The starting design is a 65-residue minibinder modelled against a hemerythrin-like domain-containing protein from Halochromatium, where it rests on a helical surface.

Target sequence: MQKTHLAPTTGVAAEITPSGNSSGELIEWDDSYSVNVAEIDRQHRHLIALYNKLHEAMSRGKGNDVLELVFDELVEYTETHFKDEESYFHAIDYPDTQRHTMEHHAFVNRLAELQDKYHSGKAFLSVETLAFIRDWLNRHIKGSDKQYTQSFNANGIF

Starting binder: MSLRYLLEYFRAYLRLYRHKGKSPEAAKDFFLEHYLPGYSEEERREFVEEAEAEIARFLAREAAQ

This is the structural model for those sequences.
């Protein structure tokens, strides 16, 4: 673990000064994340907050200290958020339900793999976990989730 | 979604729940509540039988570690 006076950029454990990569910045909510459904947007904001919590812990060299919490929260996310979205899909007979649900399945499989690595003591897992959440936010939430906005709103779901 | 595919997804949840300290039975109950309502009664019975077999296999693998 680094003990150097690189306070602004430390937290790189076996991780080199993280400024370059952990300067992958904190994520602030903006309209590009919105699917114009209040409950879903609230859940997505929670996921952004979780990403930022891990990011900030990593900047202090304490990413591994919060991974158990992060995994617990991500599991809760699969049980509530995926259930809520999939229930809406069924309620309106959303045409792309199967493809979207398969993305949820892929998330769960990857999460289980990361948890296995965590409990086996694998290194660099916080970096891998941060990238996983970031990719999900960018590809699924700003991608696949935004595809359902028009269908949901047309069916009275805001 | 086929029952076979659903059982593959169930196996992922068994792994997920293990690390959160939730029982394999809780994963089965979650699937029965959330994923099975759209299936026939015969399909639900088949899921229960297969899920219980998956739980047994999962626990046997864990004990062998």
């Amino acid at each position: 673990m680094q003990k150097t006076h690189l306070a602004p950029t430390t937290g790189v454990a076996a991780e080199i000064t993280p400024s370059g990569n952990s300067s992958g910045e904190l994520i602030e909510w903006d309209d590009s994340y919105s699917v114009n459904v209040a409950e879903i947007d609230r859940q997505h904001r929670h996921l952004i907050a979780l990403y930022n919590k891990l990011h900030e812990a990593m900047s202090r060299g304490k990413g591994n200290d919060v991974l158990e919490l992060v995994f617990d929260e991500l599991v809760e996310y699969t049980e509530t958020h995926f259930k809520d979205e999939e229930s809406y899909f069924h309620a309106i007979d959303y045409p792309d339900t199967q493809r979207h649900t398969m993305e949820h399945h892929a998330f769960v499989n990857r999460l289980a793999e990361l948890q296995d690595k965590y409990h086996s003591g694998k290194a660099f897992l916080s970096v891998e976990t941060l990238a996983f959440i970031r990719d999900w936010l960018n590809r699924h939430i700003k991608g696949s989730d935004k595809q359902y906005t028009q269908s949901f709103n047309a069916n009275g779901i805001f | 979604m086929s029952l076979r595919y659903l059982l593959e997804y169930f196996r992922a949840y068994l792994r997920l729940y293990r690390h959160k300290g939730k029982s394999p039975e809780a994963a089965k109950d979650f699937f029965l509540e959330h994923y099975l309502p759209g299936y026939s009664e015969e399909e639900r019975r088949e899921f229960v039988e297969e899920a219980e077999a998956e739980i047994a296999r999962f626990l046997a693998r864990e004990a062998a570690q």

The binder's first helix runs along the target from Thr101 to His119, also reaching Val75, Thr78 and Glu79. The following loop sits by Val75 and Glu79, and the second helix meets Glu79, Lys83 and Glu86. Below, residues numbered up to 65 are the binder's and higher numbers are the target's. All structures and shifts in binding come from computation, with none measured at the bench. Each variant is built on, and compared with, the best design so far, the incumbent.

What does Leu16Lys do in the binder's first helix? The predicted effect is strongly negative. Leucine lies against the target's Val75, Leu111 and Ala112, whereas the lysine variant cannot be placed reliably. Burying a charge among these nonpolar side chains is probably costly.

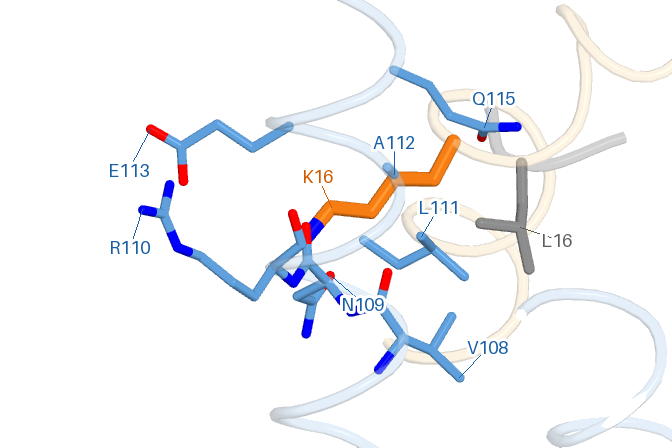
Leu16Lys laid onto the earlier pose near the target's Val108, Leu111, Ala112 and Gln115, with the old side chain gray, the new one orange and target residues blue. Dashes in these pictures mark polar contacts in a single prediction; some don't hold up in repeat predictions, and the text doesn't count them.

How does Gly38His fare in the second helix? The variant is more likely to bind, by the model, and becomes the incumbent. Glycine has no lasting contact, while histidine rests against the target's His90, plausibly extending the interface. Elsewhere, Tyr9 picks up the target's His104, and His19 loses its hydrogen bond to His119.

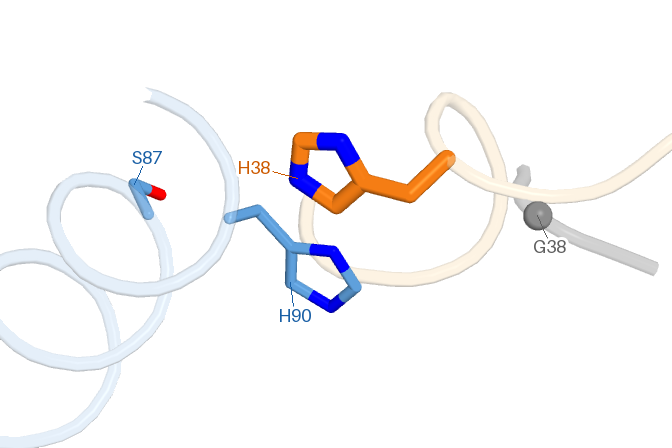
Gly38His beside the target's Ser87 and His90.

What about His34Arg, on the same helix? The predicted effect is neutral, so histidine stays. Both residues lean on the target's Lys83, and arginine adds a salt bridge to Glu86. That pairing may gain little because charged groups give up favorable interactions with water to form it.

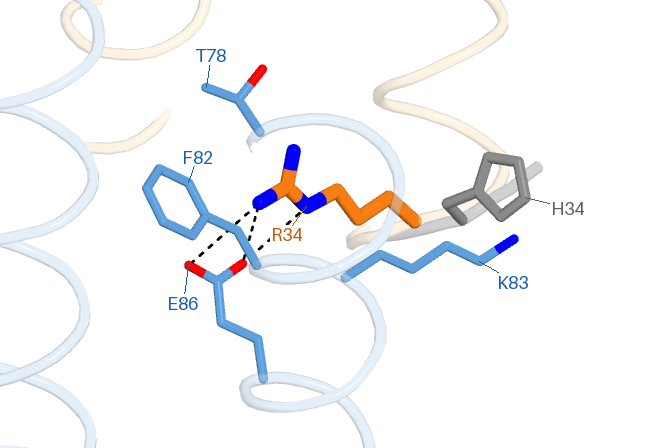
His34Arg with the target's Thr78, Phe82, Lys83 and Glu86.

Back on the first helix, what follows from Leu16Tyr? By the model, this variant is far less likely to bind. The incumbent's leucine nestles among the target's Val75, Val108, Leu111 and Ala112, but tyrosine yields no trustworthy arrangement. Taken with lysine, this suggests a patch suited to a compact, wholly nonpolar side chain.

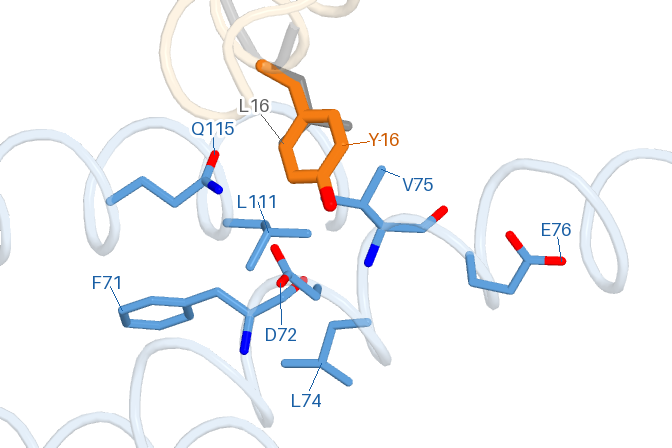
Leu16Tyr laid onto the earlier pose near the target's Phe71, Val75, Leu111 and Gln115.

What happens next door with Tyr17Glu? The predicted effect is large and negative. Tyrosine lies against the target's Glu79 and hydrogen-bonds to it, and with glutamate the model cannot settle on a complex. The mutation removes the ring and aims one acid at another, and either could explain the loss.

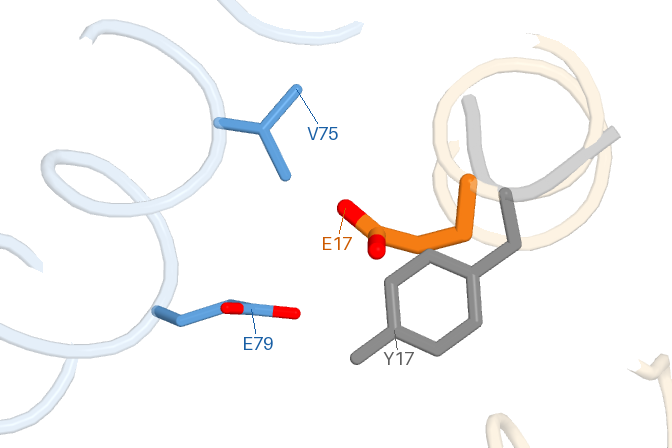
Tyr17Glu laid onto the earlier pose beside the target's Val75 and Glu79.

How does the binder's loop respond to Lys20Arg? The predicted effect is positive, and this variant takes over as incumbent. Lysine forms a salt bridge with the target's Asp72 and touches Val75. Arginine keeps both, adds a salt bridge to Glu68, lies against Phe71 and Gln115, and hydrogen-bonds to Gln115, His119 and the Glu68 backbone. Its broad guanidinium group can donate hydrogen bonds in several directions, which likely explains the gain. Leu16 also acquires a backbone hydrogen bond to Gln115, although the Tyr9–His104 and His19–Asp116 packing is lost.

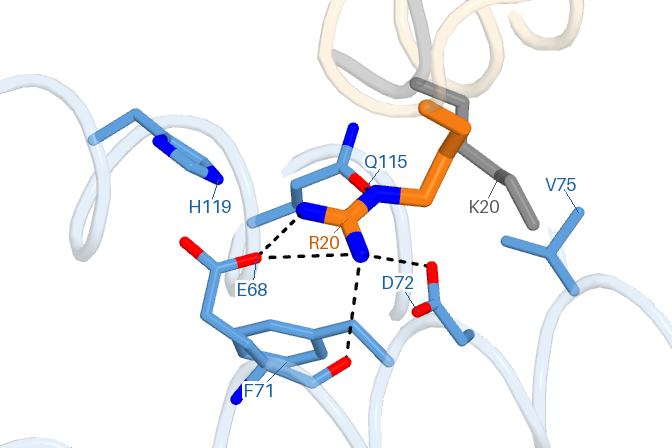
Lys20Arg among the target's Glu68, Phe71, Asp72, Val75, Gln115 and His119.

What does Glu33His bring to the second helix? The variant is about as likely to bind as before, by the model, and is not kept. Neither side chain holds a persistent contact with the target, so there seems little to gain or lose.

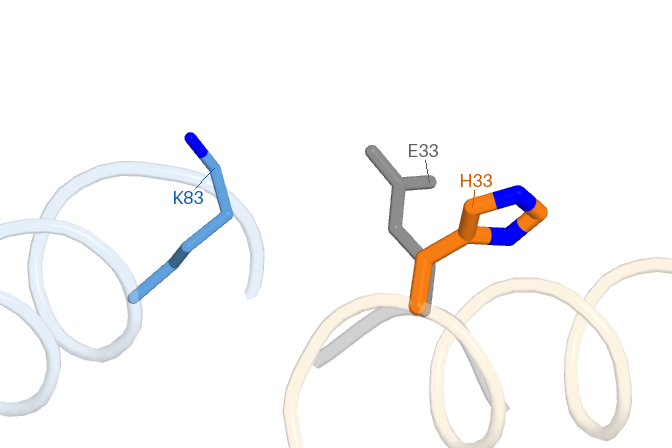
Glu33His near the target's Lys83.

And Glu8Pro, in the first helix? Here the predicted effect is sharply negative. Glutamate only grazes the target's His105, and proline only grazes Asn109. Yet Met1 leaves Thr101, and the hydrogen bonds from Tyr5 to His105 and from the Leu16 backbone to Gln115 disappear, though Ala12 gains contact with Val108. Proline lacks the amide hydrogen that a helix needs, so it probably distorts the backbone carrying these residues.

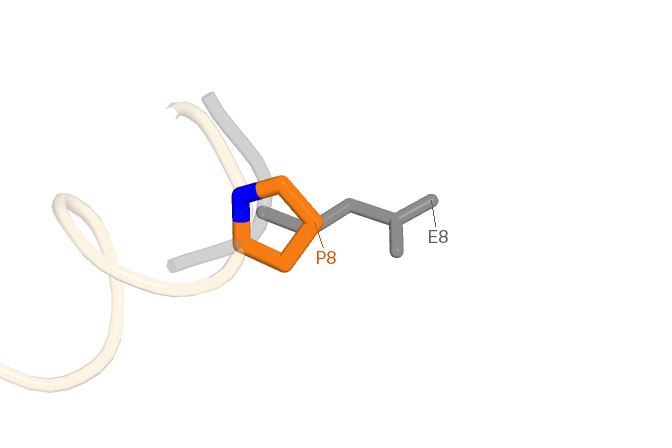
Glu8Pro, with no target residue close enough to be drawn.

What comes of Arg20Leu in the loop? The model makes this variant much less likely to bind. Leucine touches the target's Asp72 and Val75 but makes none of arginine's salt bridges or hydrogen bonds. Other hydrogen bonds go too, including that from Tyr13 to Thr78. Together with lysine, this suggests that the acidic site favors a long, positive side chain.

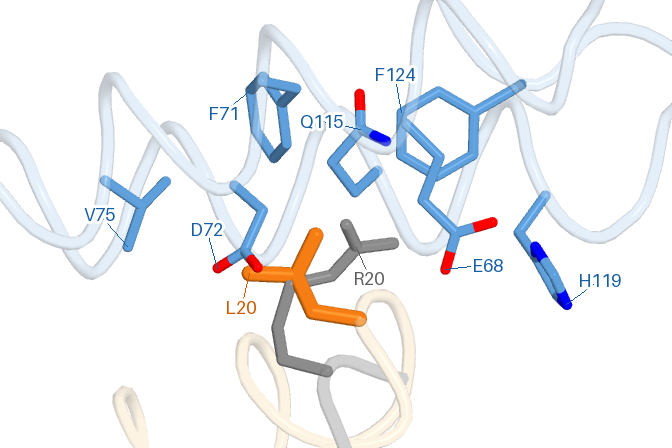
Arg20Leu with the target's Glu68, Phe71, Asp72, Val75, Gln115 and His119.

Where does Tyr35Asn leave the second helix? It gives a design less likely to bind, by the model. Tyrosine rests on the target's Glu86 and hydrogen-bonds to it, while asparagine hardly reaches it. Arg20 also loses its links to Glu68 and its hydrogen bond to Gln115. Asparagine can donate hydrogen bonds but appears too short here.

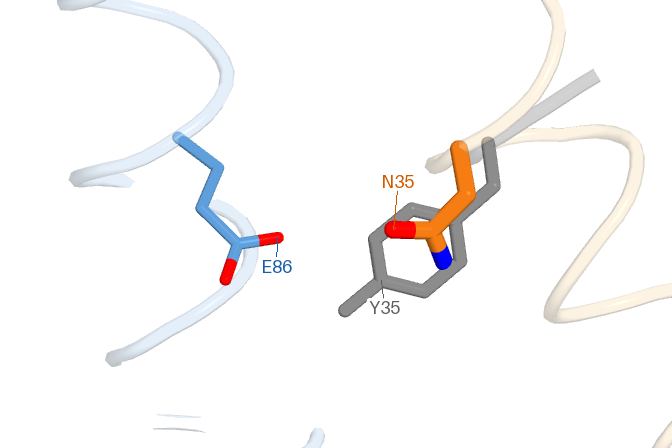
Tyr35Asn beside the target's Glu86.

What is the effect of Ala12Gly, midway along the first helix? The prediction is essentially unchanged, and alanine stays. Alanine brushes the target's Val108, Asn109 and Ala112, and glycine still brushes Val108 and Asn109. The methyl group apparently contributes little. Arg20 loses its hydrogen bond to His119 without evident cost.

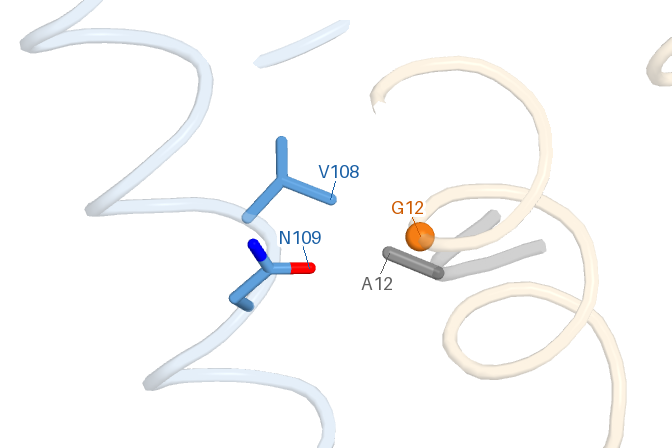
Ala12Gly facing the target's Val108 and Asn109.

How does Tyr5Phe play out near the start of that helix? This variant is more likely to bind, by the model, and is the new incumbent. Tyrosine lies on the target's Met102 and His105 and hydrogen-bonds to the latter. Phenylalanine gives up that bond, keeps the packing and adds Thr101. Tyr9 now meets Thr101 and His104 and hydrogen-bonds to Glu86. Removing the hydroxyl may let both rings settle more snugly.

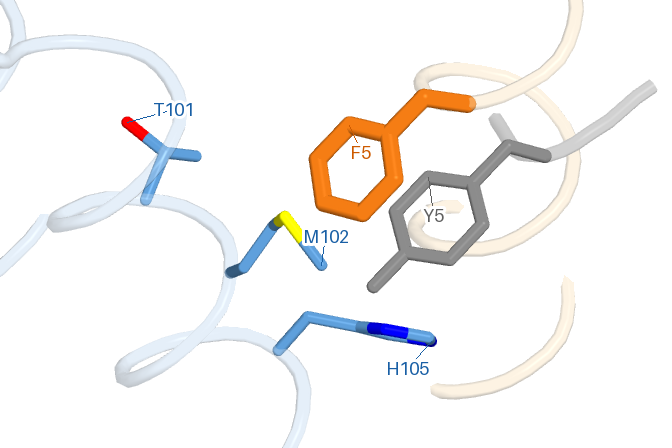
Tyr5Phe against the target's Thr101, Met102 and His105.

What does Glu8Pro do with phenylalanine now at position 5? The predicted effect is again heavily negative. The incumbent's Glu8 has a backbone hydrogen bond to the target's His105, whereas proline merely skims Asn109. Ala12 gains contact with Asn109, but Met1 loses Thr101 and Phe5 loses Thr101 and Met102. In both backgrounds, proline seems to unseat the start of the helix.

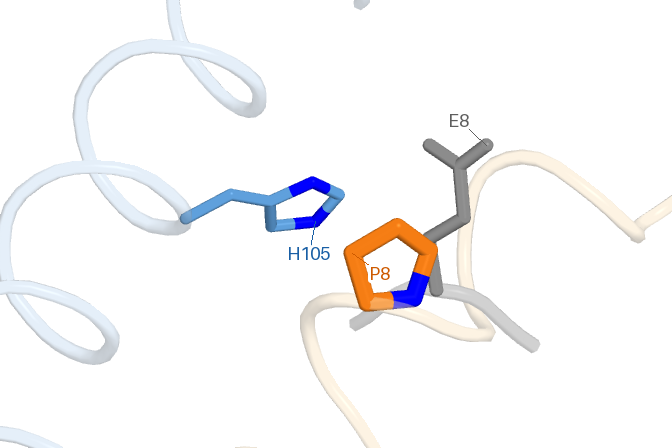
Glu8Pro near the target's His105.

One helical turn along, what about Ala12Pro? Binding becomes far less likely, by the model. Alanine sits against the target's Val108, and the proline variant has no dependable placement. Since glycine is tolerated, a kinked helix or a crowding ring is a likelier cause than the missing alanine contact.

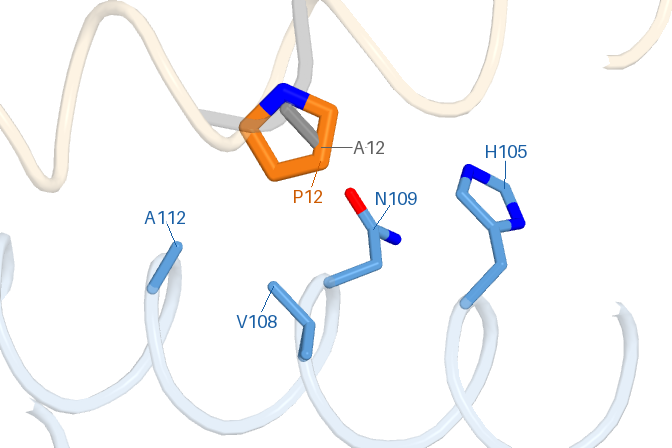
Ala12Pro with the target's His105, Val108, Asn109 and Ala112.

How does His38Thr compare on the second helix? The predicted effect is negligible, and the incumbent keeps histidine. That histidine both touches and hydrogen-bonds to the target's His90, while threonine only touches it. Given the earlier gain over glycine, having a side chain against His90 seems to matter more than the bond.

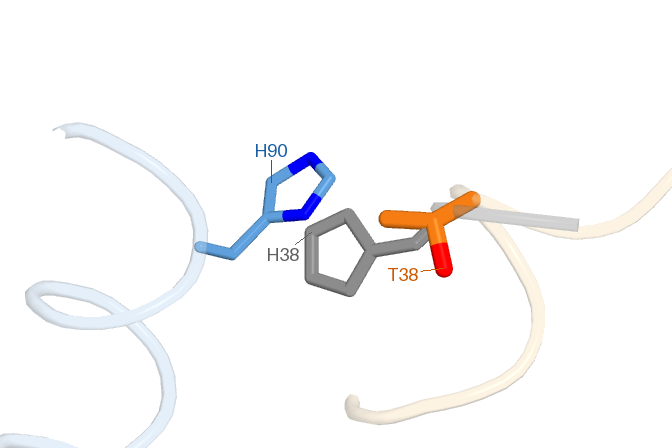
His38Thr beside the target's His90.

What does the model make of Phe5Leu? The predicted effect is negative. Phenylalanine spans the target's Thr101, Met102 and His105, but leucine makes only a glancing contact with Met102. The three residues tried here suggest that being nonpolar is not enough, and that a broad ring without a hydroxyl fits best.

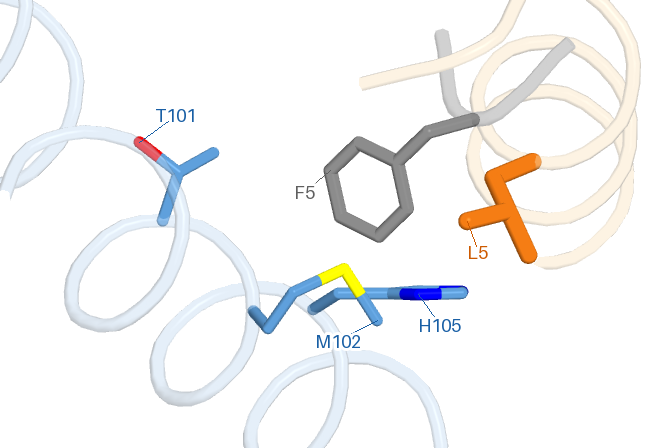
Phe5Leu with the target's Thr101, Met102 and His105.

What results from Arg15Glu in the first helix? The variant is much less likely to bind, by the model. Arginine rests on the target's Ala112 and forms a salt bridge with Asp116, whereas glutamate puts a negative charge beside that aspartate. Ala12 loses Val108 and Tyr13 its hydrogen bonds to Thr78, while Tyr13 gains contact with Glu79 and Arg20 with Glu76. Repulsion plausibly shifts the helix.

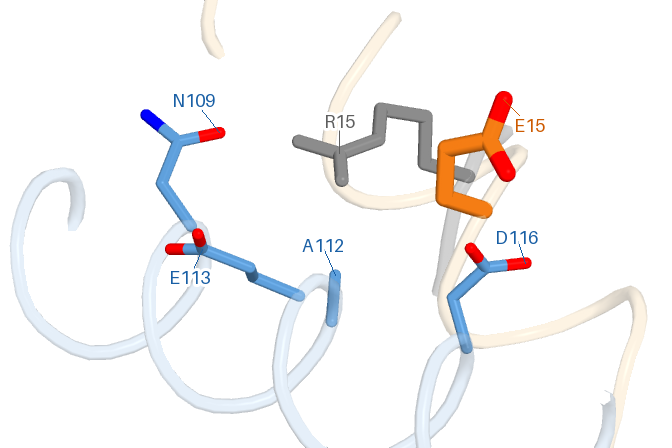
Arg15Glu near the target's Asn109, Ala112, Glu113 and Asp116.

And what of Ala12Gln? The predicted effect is severely negative. Alanine's contact with the target's Val108 gives way to a complex the model cannot place with confidence. Glutamine suits helices well, so its size is the likely problem, which fits the tolerance of glycine and the loss with proline.

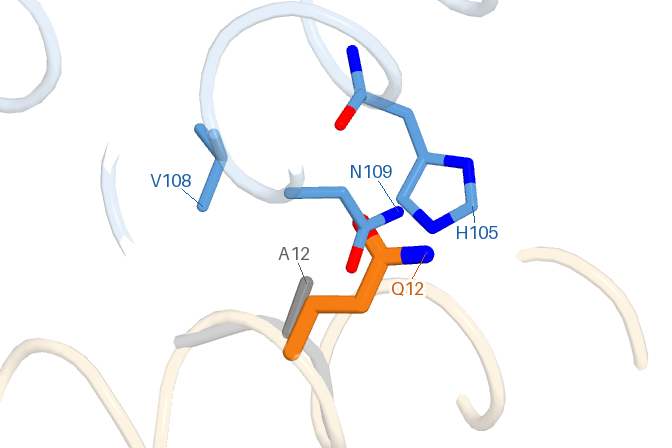
Ala12Gln laid onto the earlier pose near the target's His105, Val108 and Asn109.

The best design overall carries Gly38His, Lys20Arg and Tyr5Phe. By the model it is far more likely to bind than the starting design, and its interface is predicted with confidence.

Final binder: MSLRFLLEYFRAYLRLYRHRGKSPEAAKDFFLEHYLPHYSEEERREFVEEAEAEIARFLAREAAQ

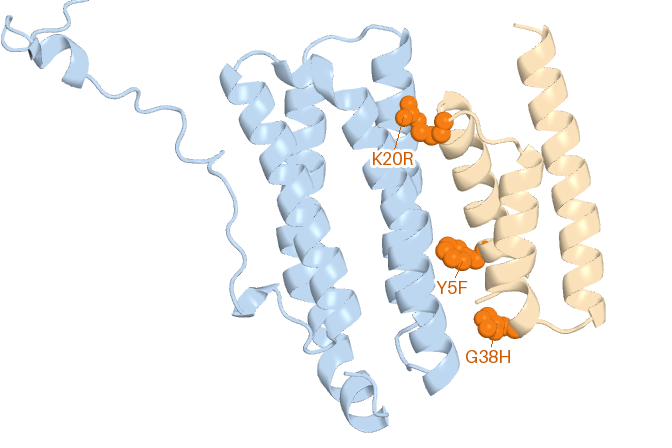
The whole final complex, with the target pale blue, the binder pale orange and the side chains that differ from the start as orange spheres.

What, then, does this target want from a binder? The predictions favor an unbroken first helix with a nonpolar aromatic ring at position 5 against the target's Thr101, Met102 and His105, a tiny residue at 12 facing Val108, and leucine at 16 among Val75, Val108, Leu111 and Ala112. Around these, they favor partners for the target's acids: arginine at 15 for Asp116, arginine at 20 for Glu68 and Asp72, and tyrosines at 17 and 35 for Glu79 and Glu86. Histidine or threonine serves at 38 against His90, while 33 and 34 tolerate the changes tried. The predictions disfavor proline at 8 or 12, bulk at 12, charge or a large polar ring at 16, acids at 15 or 17, and side chains that fall short of their partners at 5, 20 or 35.